Design review of a minibinder against PilT

The starting design is a 64-residue, three-helix minibinder directed at the bacterial twitching motility protein PilT, or possibly one domain of it. Nothing here is measured in a laboratory: the structures are predicted, and each effect is judged from the computed interface.

Target sequence: MRLLVDSHVLLWWLEGGPGLSPAAFEAMADGANELFLSAASVWELSIKQSVGKLRVDVDLRAHAGEQGFTELPVTGAHASVVRDLPFHHKDPFDRMLVAQARVEGLTLVTADPALRAYDVAILPATG

Starting binder sequence: GPENVRQSPEAIKEMLIRLIREVRRLKAAGDPDNEERMRNLAIQIRQLRGKLSLDEYREVLRAV

Modelled complex:
């Protein structure tokens, strides 16, 4: 599988957080699966750090790289798809991840049940 | 216990610490010839991380 993780899943995986379902955890540990980290998620987390809403002791991008995450840039093609997405969800970062997953053929790993309304492959991160 | 037997959490943690430090050393060197080796080490790190409990993995993170 080719897995695109959201920002919460990234934090749970890199910091040893307890939020991952056994299925999501096993899929992310499986060396046959490719893991992707979006620049949109890096941007979201950087905003939270800059405003004091998130504190982590490690460089998240460097730590993700050490575990084989491929960084996925945000392209004009990805951004254009966001315009045409049904308005099931208001969060611009999650909408960008949905767009990227559609364009790139990725499975989105997320705990957000609202994203299941989109026509994308989803691996539930919880429960 | 050799690699053919389920390794203890302590052996897995020691191996993870060593692999993470090696990937960091190769990254700091900046040699593009090491990219495939770093990718292979990263896969091993991820697989070993999958064998640890949350608390055991947190011990690795504190040690590196």
């Amino acid at each position: 599988m080719r897995l695109l993780v959201d920002s919460h899943v990234l934090l749970w995986w890199l910091e040893g957080g307890p939020g991952l379902s056994p299925a999501a955890f096993e899929a992310m540990a499986d060396g046959a699966n490719e893991l992707f980290l979006s620049a949109a998620s890096v941007w979201e987390l950087s905003i939270k750090q800059s405003v004091g809403k998130l504190r982590v002791d490690v460089d998240l991008r460097a730590h993700a790289g050490e575990q084989g995450f491929t960084e996925l840039p945000v392209t004009g093609a990805h951004a254009s798809v966001v315009r045409d997405l049904p308005f099931h969800h208001k969060d611009p970062f999650d909408r960008m991840l949905v767009a990227q997953a559609r364009v790139e053929g990725l499975t989105l790993v997320t705990a957000d049940p609202a994203l299941r309304a989109y026509d994308v492959a989803i691996l539930p991160a919880t429960g | 216990g050799p690699e053919n037997v389920r390794q203890s959490p302590e052996a897995i943690k020691e191996m993870l610490i060593r692999l993470i430090r090696e990937v960091r050393r190769l990254k700091a060197a900046g040699d593009p010839d090491n990219e495939e080796r770093m990718r292979n080490l990263a896969i091993q790190i991820r697989q070993l991380r999958g064998k640890l409990s949350l608390d055991e993995y947190r011990e690795v993170l504190r040690a590196v």

The binder's second helix lies across the site. Its Arg46 hydrogen bonds to the backbone of target Met28, Asp30, Asn33 and Gln67 and rests against Trp13 and Leu35. Binder Arg49 lies on target Trp13 and Phe25, Ala42 on Gln67, and Gln47 on Gly31. From the first helix, Arg24 forms a salt bridge with target Glu66. From the third, Leu54 meets target Gly16, Leu61 meets His63, and Tyr57 hydrogen bonds to His63 and Gln67.

Each variant is built on and compared with the incumbent, the best design so far. Changes always refer to binder residues.

1. The Arg24Met/Arg46Tyr variant is predicted to lose much of its affinity. It cannot be placed reliably on the target. Methionine has no charge to pair with target Glu66, and tyrosine's hydroxyl is probably a poor substitute for an arginine that reaches several backbone groups. Either loss could be responsible, and the starting design remains the incumbent.

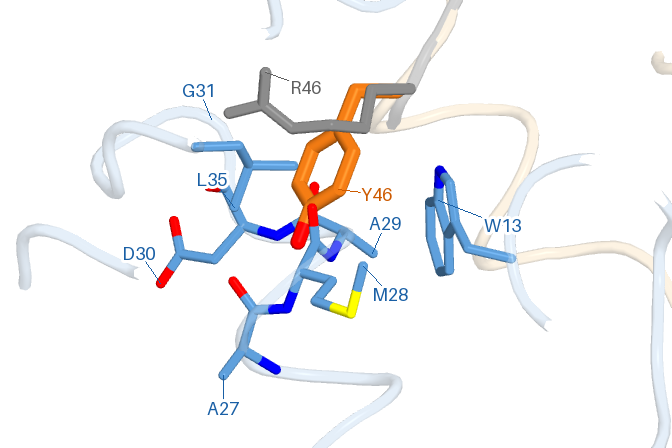
Arg46Tyr, laid onto the earlier pose near target Trp13, Met28 and Asp30, with the old side chain gray, the new one orange and target residues blue. Here and below, any dashes link polar atoms that lie close in one sampled model; the text follows the consensus of the predictions, so the two can differ.

2. Swapping in Arg49Asn/Leu54Met is expected to leave the binder weaker. Its position becomes uncertain, so new contacts cannot be read. Asparagine is probably too short to cover target Trp13 and Phe25 as arginine does, though the methionine replacing leucine beside Gly16 may contribute. Neither change is kept.

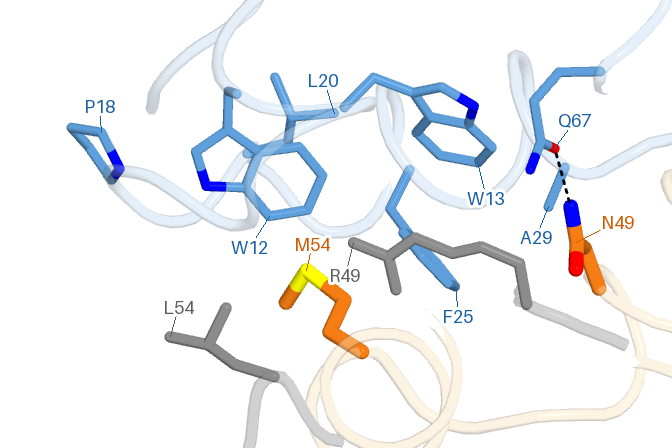
Arg49Asn/Leu54Met with target Trp13, Phe25 and Gln67.

3. The Val23Leu/Ala42Gln variant is predicted to gain affinity for the target. Leu23 settles against target Glu66, which valine only grazes. Gln42 extends alanine's contact with target Gln67 to Glu66 and Gly68, and hydrogen bonds to the backbone of Gly65. Binder Tyr57 also gains contact with target Leu14. Both longer side chains seem to fill space around the end of a target helix, so credit cannot be divided. This becomes the incumbent.

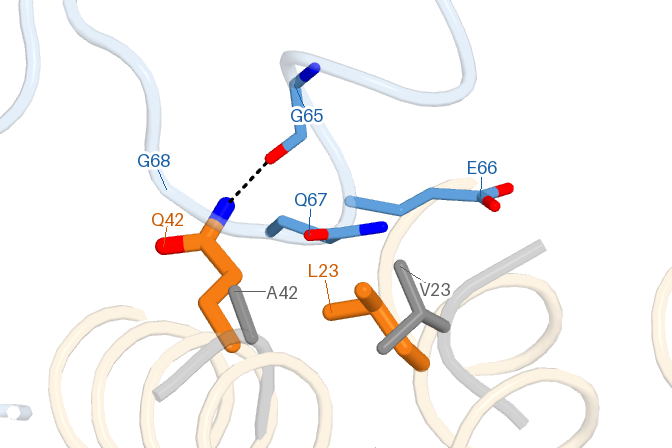
Val23Leu/Ala42Gln with target Gly65, Glu66, Gln67 and Gly68.

4. In the Ile20Lys/Gln42Tyr/Arg46Asn variant, predicted recognition of the target is far poorer than in the incumbent. No dependable arrangement emerges. Lysine could in principle pair with target Glu66, which Ile20 brushes, but tyrosine replaces the amide bonded to Gly65, and asparagine probably falls short of Arg46's backbone partners. The variant is set aside.

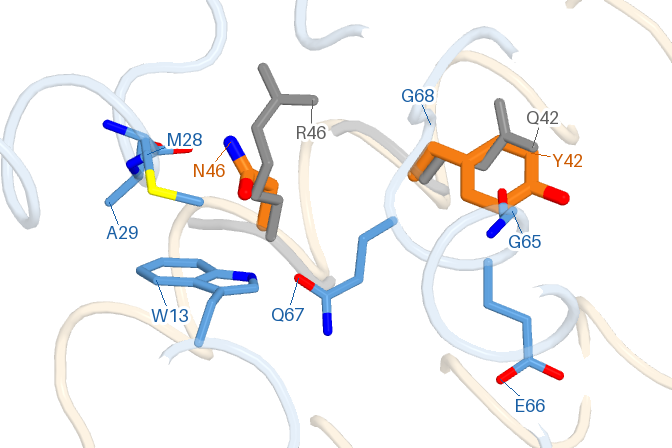
Gln42Tyr/Arg46Asn, laid onto the earlier pose near target Met28, Gly65 and Gln67.

5. Ile45Gly/Arg46Met/Gln47Glu, applied to this binder, yields a much looser binder in the prediction. The docking is unresolved. Methionine is long, but its side chain cannot donate Arg46's hydrogen bonds. Glycine removes light contact with target Glu66 and Gln67 and may destabilize the second helix, while glutamate adds charge near target Ala29 and Gly31. The incumbent stands.

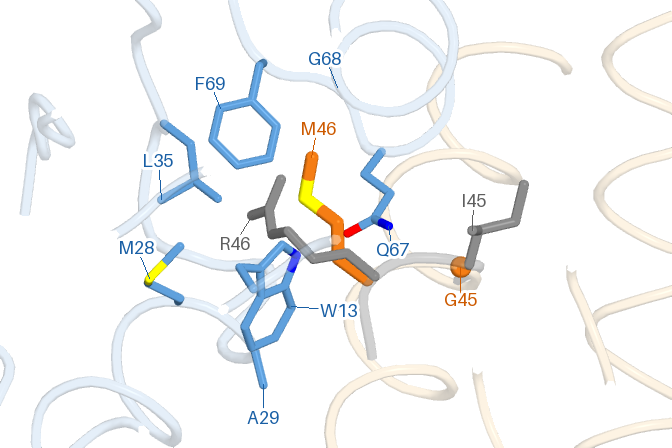
Ile45Gly/Arg46Met, laid onto the earlier pose near target Met28, Leu35 and Gln67.

6. The Leu23Ile/Arg46Lys variant suffers a large predicted loss of affinity. Although both changes are conservative, the binder has no settled position. Lysine keeps the charge but lacks the broad, flat guanidinium group, suggesting that hydrogen-bond geometry matters at position 46. Isoleucine may also fit less well against target Glu66. Both are dropped.

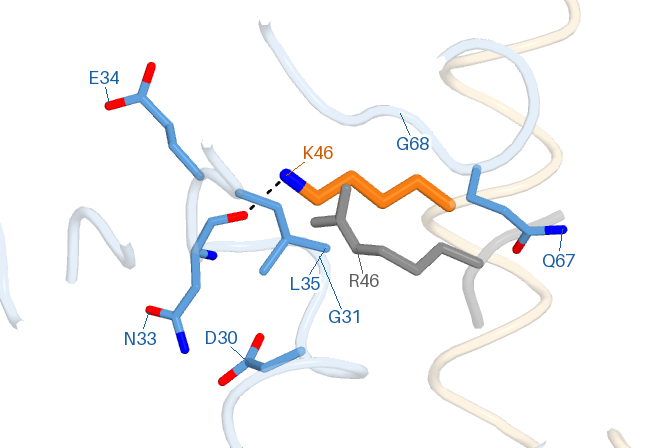
Arg46Lys with target Asp30, Asn33, Leu35 and Gln67.

7. Swapping in Ile43Gln/Arg49Leu is expected to leave the binder much weaker. The modelled complex is too uncertain to interpret. In the incumbent, Ile43 only skims target Gly31, whereas Arg49 covers Trp13 and Phe25 and bonds to the Trp13 backbone. Leucine's side chain cannot make that bond, making it the likelier cause. The incumbent is unchanged.

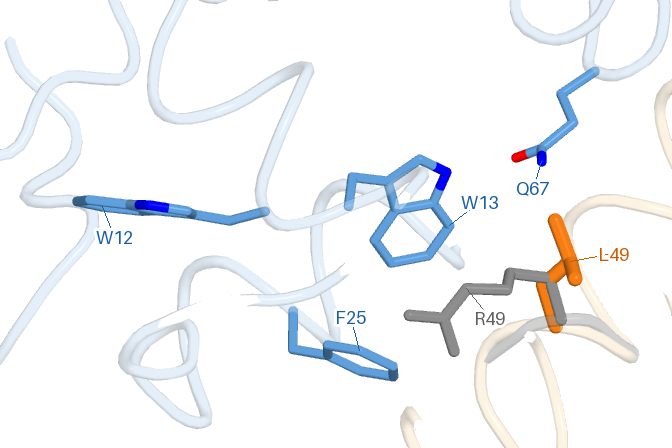
Arg49Leu, laid onto the earlier pose near target Trp13 and Phe25.

8. The Ile43Leu/Arg58Gln variant is predicted to lose affinity for the target. Leu43 sits more fully against target Gly31. In the third helix, however, Gln58 gives up arginine's hydrogen bond to the target Glu15 backbone and makes only glancing contact with target Asp57 and Val58. The lost bond plausibly outweighs the extra packing, and neither change is retained.

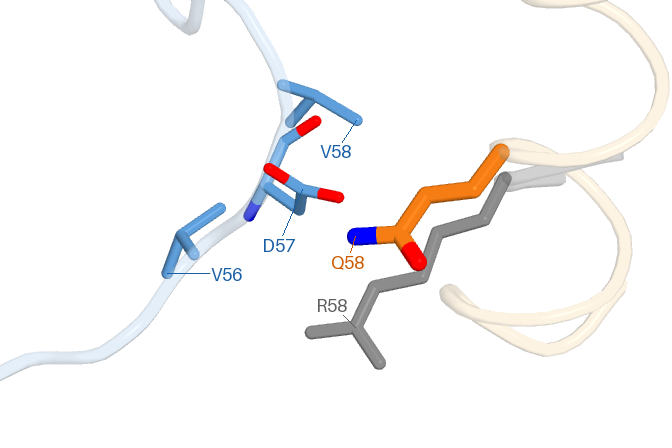
Arg58Gln, with the old binder laid onto the new pose near target Asp57 and Val58.

9. In the Gln47Val/Leu54Gln/Glu56Gln variant, predicted recognition is greatly improved over the incumbent. Gln54 keeps leucine's contact with target Glu15 and Gly16 and adds hydrogen bonds to the backbone of Leu14 and Glu15. An amide suits a helix end like this one, where backbone groups lack helical partners. Val47 remains marginal beside target Ala29 and Gly31, position 56 stays clear of the target, and binder Ile43 closes onto Gly31. Gln54 is the most visible explanation, though it is not tested alone. All three changes carry forward.

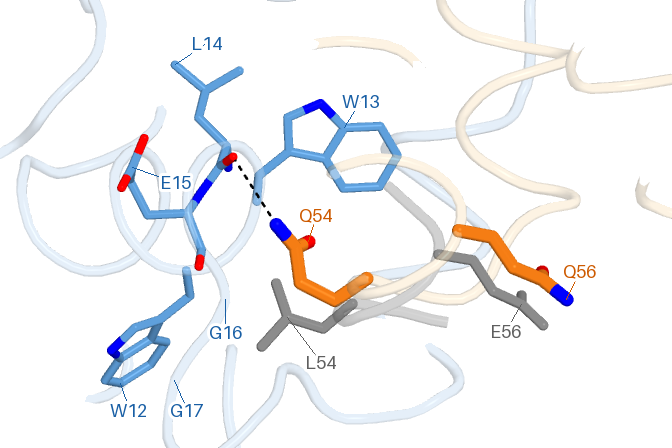
Leu54Gln/Glu56Gln with target Leu14, Glu15 and Gly16.

10. Ser8Arg/Gln54Arg, applied to this binder, yields looser predicted binding. Position 8, in a loop, makes no lasting target contact with either residue. Arg54 still meets target Gly16 but loses the bonds to Leu14 and Glu15, suggesting that this spot needs a donor of the right length. The incumbent stays.

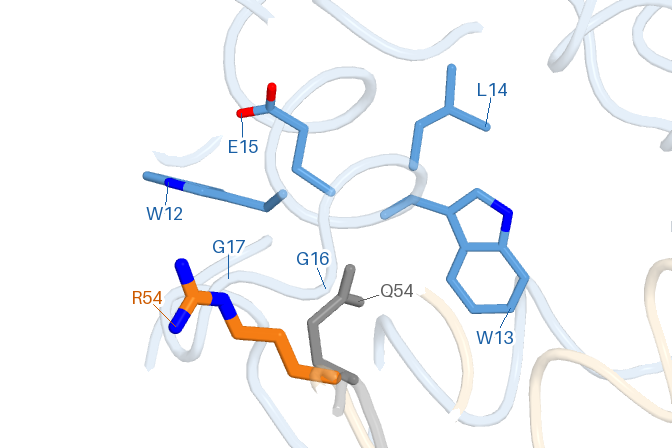
Gln54Arg with target Leu14, Glu15 and Gly16.

11. The Arg46Glu/Gln54Met variant loses affinity heavily in the prediction. No trustworthy binding mode is found. Glutamate would present negative charge to the target backbone oxygens that presumably accept Arg46's bonds, and methionine cannot replace Gln54's bonds to target Leu14 and Glu15. The pair is discarded.

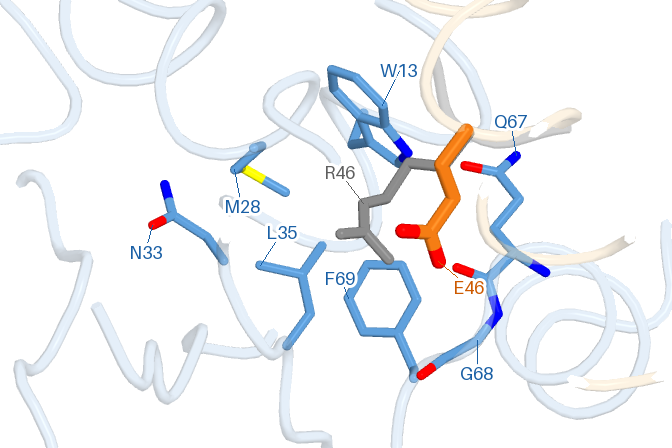
Arg46Glu, laid onto the earlier pose near target Met28, Asn33 and Gln67.

12. Swapping in Arg46Lys/Arg49Gln is expected to leave the binder far weaker. Its placement is again uncertain. Both replacements can donate hydrogen bonds, but lysine probably cannot span Arg46's backbone partners, and glutamine offers less reach across target Trp13 and Phe25. Both arginines stay.

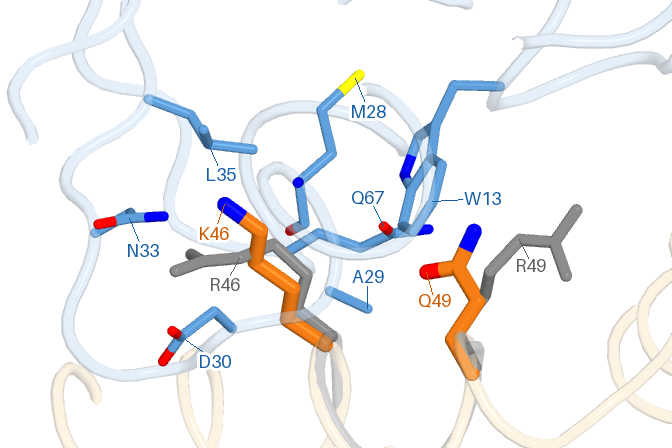
Arg46Lys/Arg49Gln, laid onto the earlier pose near target Trp13, Met28 and Asn33.

13. The Arg46Gln/Val47Ala/Arg58Lys variant is predicted to lose affinity sharply. The binder finds no clear seat. Glutamine is shorter than Arg46 and uncharged, alanine trims a slight contact with target Ala29 and Gly31, and lysine may miss Arg58's bond to Glu15. Position 46 is the leading suspect, and nothing carries forward.

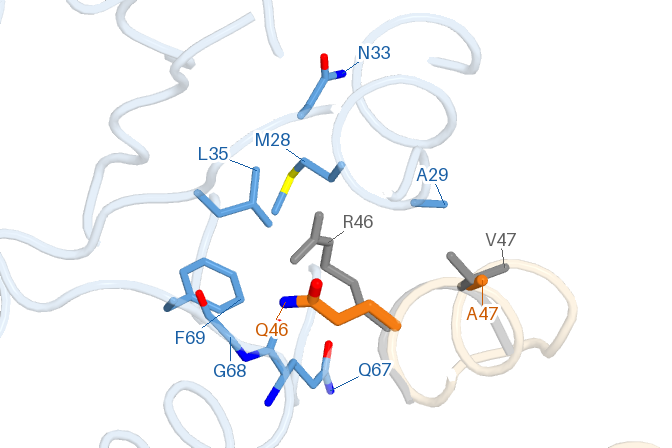
Arg46Gln/Val47Ala, laid onto the earlier pose near target Met28, Ala29 and Asn33.

14. In the Arg39Lys/Gly50Glu variant, predicted recognition is much poorer than in the incumbent. The complex is poorly defined. Arg39 has no persistent target contact in the incumbent, while Gly50 lies just against target Trp13, Phe25 and Ala29. A glutamate there would probably force bulk and charge into a tight, nonpolar space. The incumbent holds.

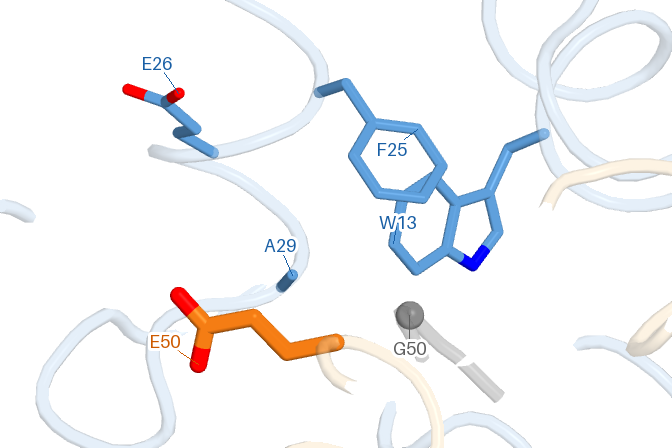
Gly50Glu with target Trp13, Phe25 and Ala29.

15. Ile20Ala/Tyr57Phe, applied to this binder, yields a looser modelled interaction. Ala20 loses isoleucine's faint contact with target Glu66. Without the hydroxyl, Phe57 cannot hydrogen bond to target Gln67, and its ring only brushes Trp13, Leu14 and Gln67. The missing hydroxyl seems the greater cost. Neither change is adopted.

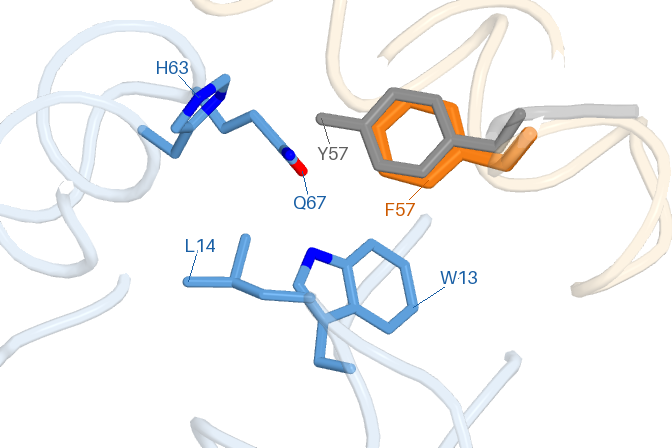
Tyr57Phe with target Trp13, Leu14, His63 and Gln67.

16. The Leu16Met/Leu61Asn variant gains predicted affinity. Position 16 stays off the target, and Asn61 trades leucine's packing against target His63 for light contact with His63 and Leu14. Binder Arg49 gains contact with target Gln67, while Gln54 loses its bond to Leu14. These contacts do not clearly explain the gain. The variant becomes the incumbent.

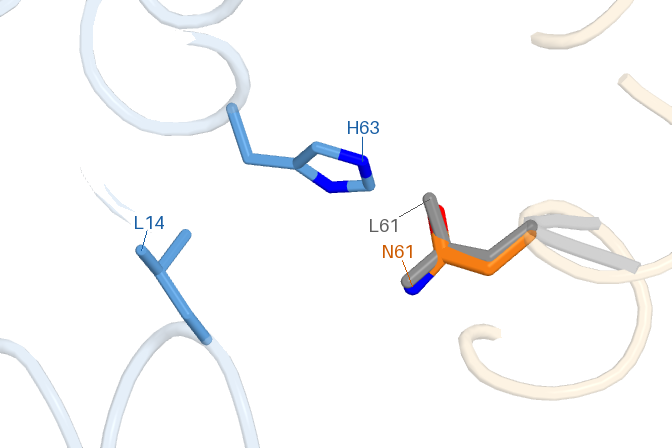
Leu61Asn with target Leu14 and His63.

17. Swapping in Arg39Gln/Arg49Tyr/Gln54Phe is expected to leave the binder much weaker. Gln39 loses the bond that Arg39 now makes to the target Gly68 backbone. Tyr49 keeps the Trp13 bond and contact with Trp13 and Gln67, but leaves Phe25. Phe54 meets target Gly16 without bonding to Glu15. Binder Tyr57 also leaves target Leu14 and switches its bond from Gln67 to His63. The losses probably add up, and the incumbent remains.

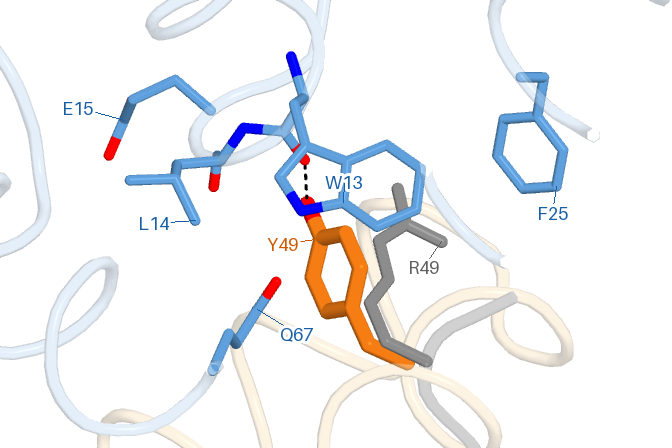
Arg49Tyr with target Trp13, Phe25 and Gln67.

18. The Leu23Ile/Arg24Gln/Arg49Gly variant is predicted to lose a great deal of affinity. It has no reliable orientation on the target. Glycine removes the whole side chain covering target Trp13, Phe25 and Gln67, glutamine cannot form the salt bridge with Glu66, and isoleucine reshapes the packing beside it. None is kept.

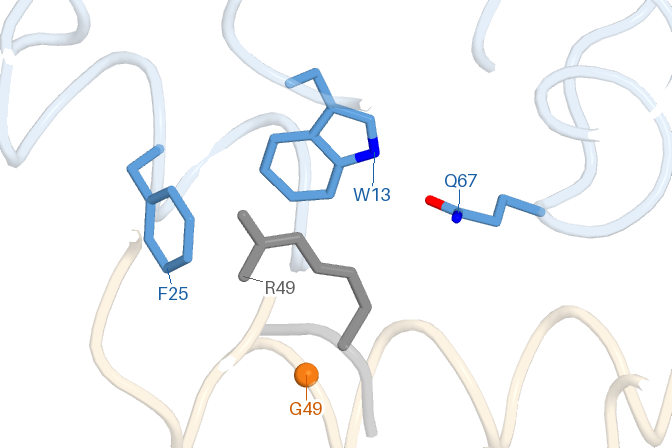
Arg49Gly with target Trp13, Phe25 and Gln67.

19. In the Arg39Lys/Gln42Glu/Gln54Arg variant, predicted recognition is far poorer than in the incumbent. The binder shifts on the target. Lys39 and Glu42 disengage, losing the backbone bonds to target Gly68 and Gly65; unlike glutamine, a charged glutamate side chain cannot donate such a bond. Arg54 leaves target Glu15 and Gly16 to bond to the Asn33 backbone and lie against Leu35, which evidently does not compensate. The incumbent is retained.

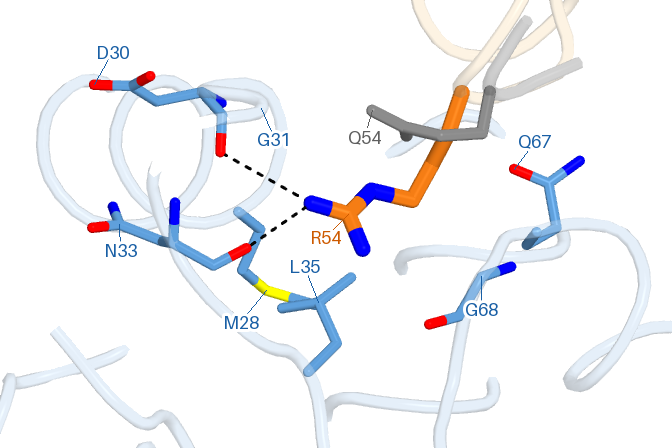
Gln54Arg, with the old binder laid onto the new pose near target Asn33 and Leu35.

The best design overall is variant 16, carrying Leu16Met/Val23Leu/Ala42Gln/Gln47Val/Leu54Gln/Glu56Gln/Leu61Asn. Its interface is modelled with confidence, and its predicted binding is far better than that of the start.

Final binder sequence: GPENVRQSPEAIKEMMIRLIRELRRLKAAGDPDNEERMRNLQIQIRVLRGKLSQDQYREVNRAV

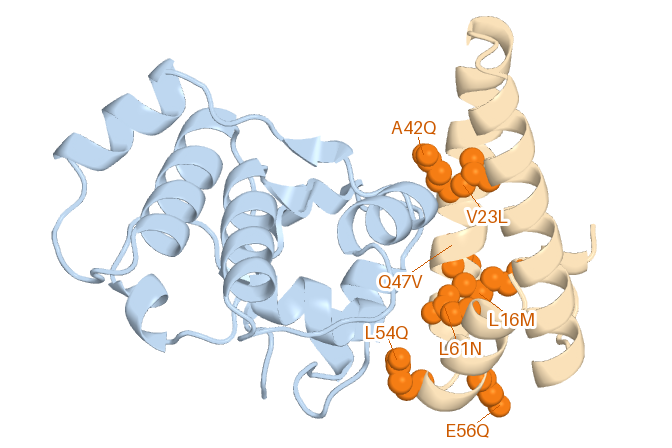
The final complex, with the target pale blue, the binder pale orange and side chains that differ from the start as orange spheres.

Against this target, the predictions favor side chains that hydrogen bond to exposed backbone at helix ends and loops. Binder Arg46 appears central, reaching target Met28, Asp30, Asn33 and Gln67, with Arg49 alongside covering Trp13 and Phe25. Every variant replacing either fares worse, although neither is changed alone. Around them, the predictions favor glutamine at binder positions 42 and 54, for target Gly65 and Glu15, and arginine at 39 and 58, for Gly68 and Glu15. They also favor Tyr57 with its hydroxyl on target Gln67, Leu23 and Arg24 against Glu66, and a nonpolar residue at 43 against Gly31.

The same predictions argue against treating lysine as a substitute for Arg46, placing glutamate at binder positions 42, 46 or 50, and exchanging Gln54 for arginine or a hydrophobic residue. Glycine appears the safer choice at position 50, where the binder passes close to the target's aromatic rings.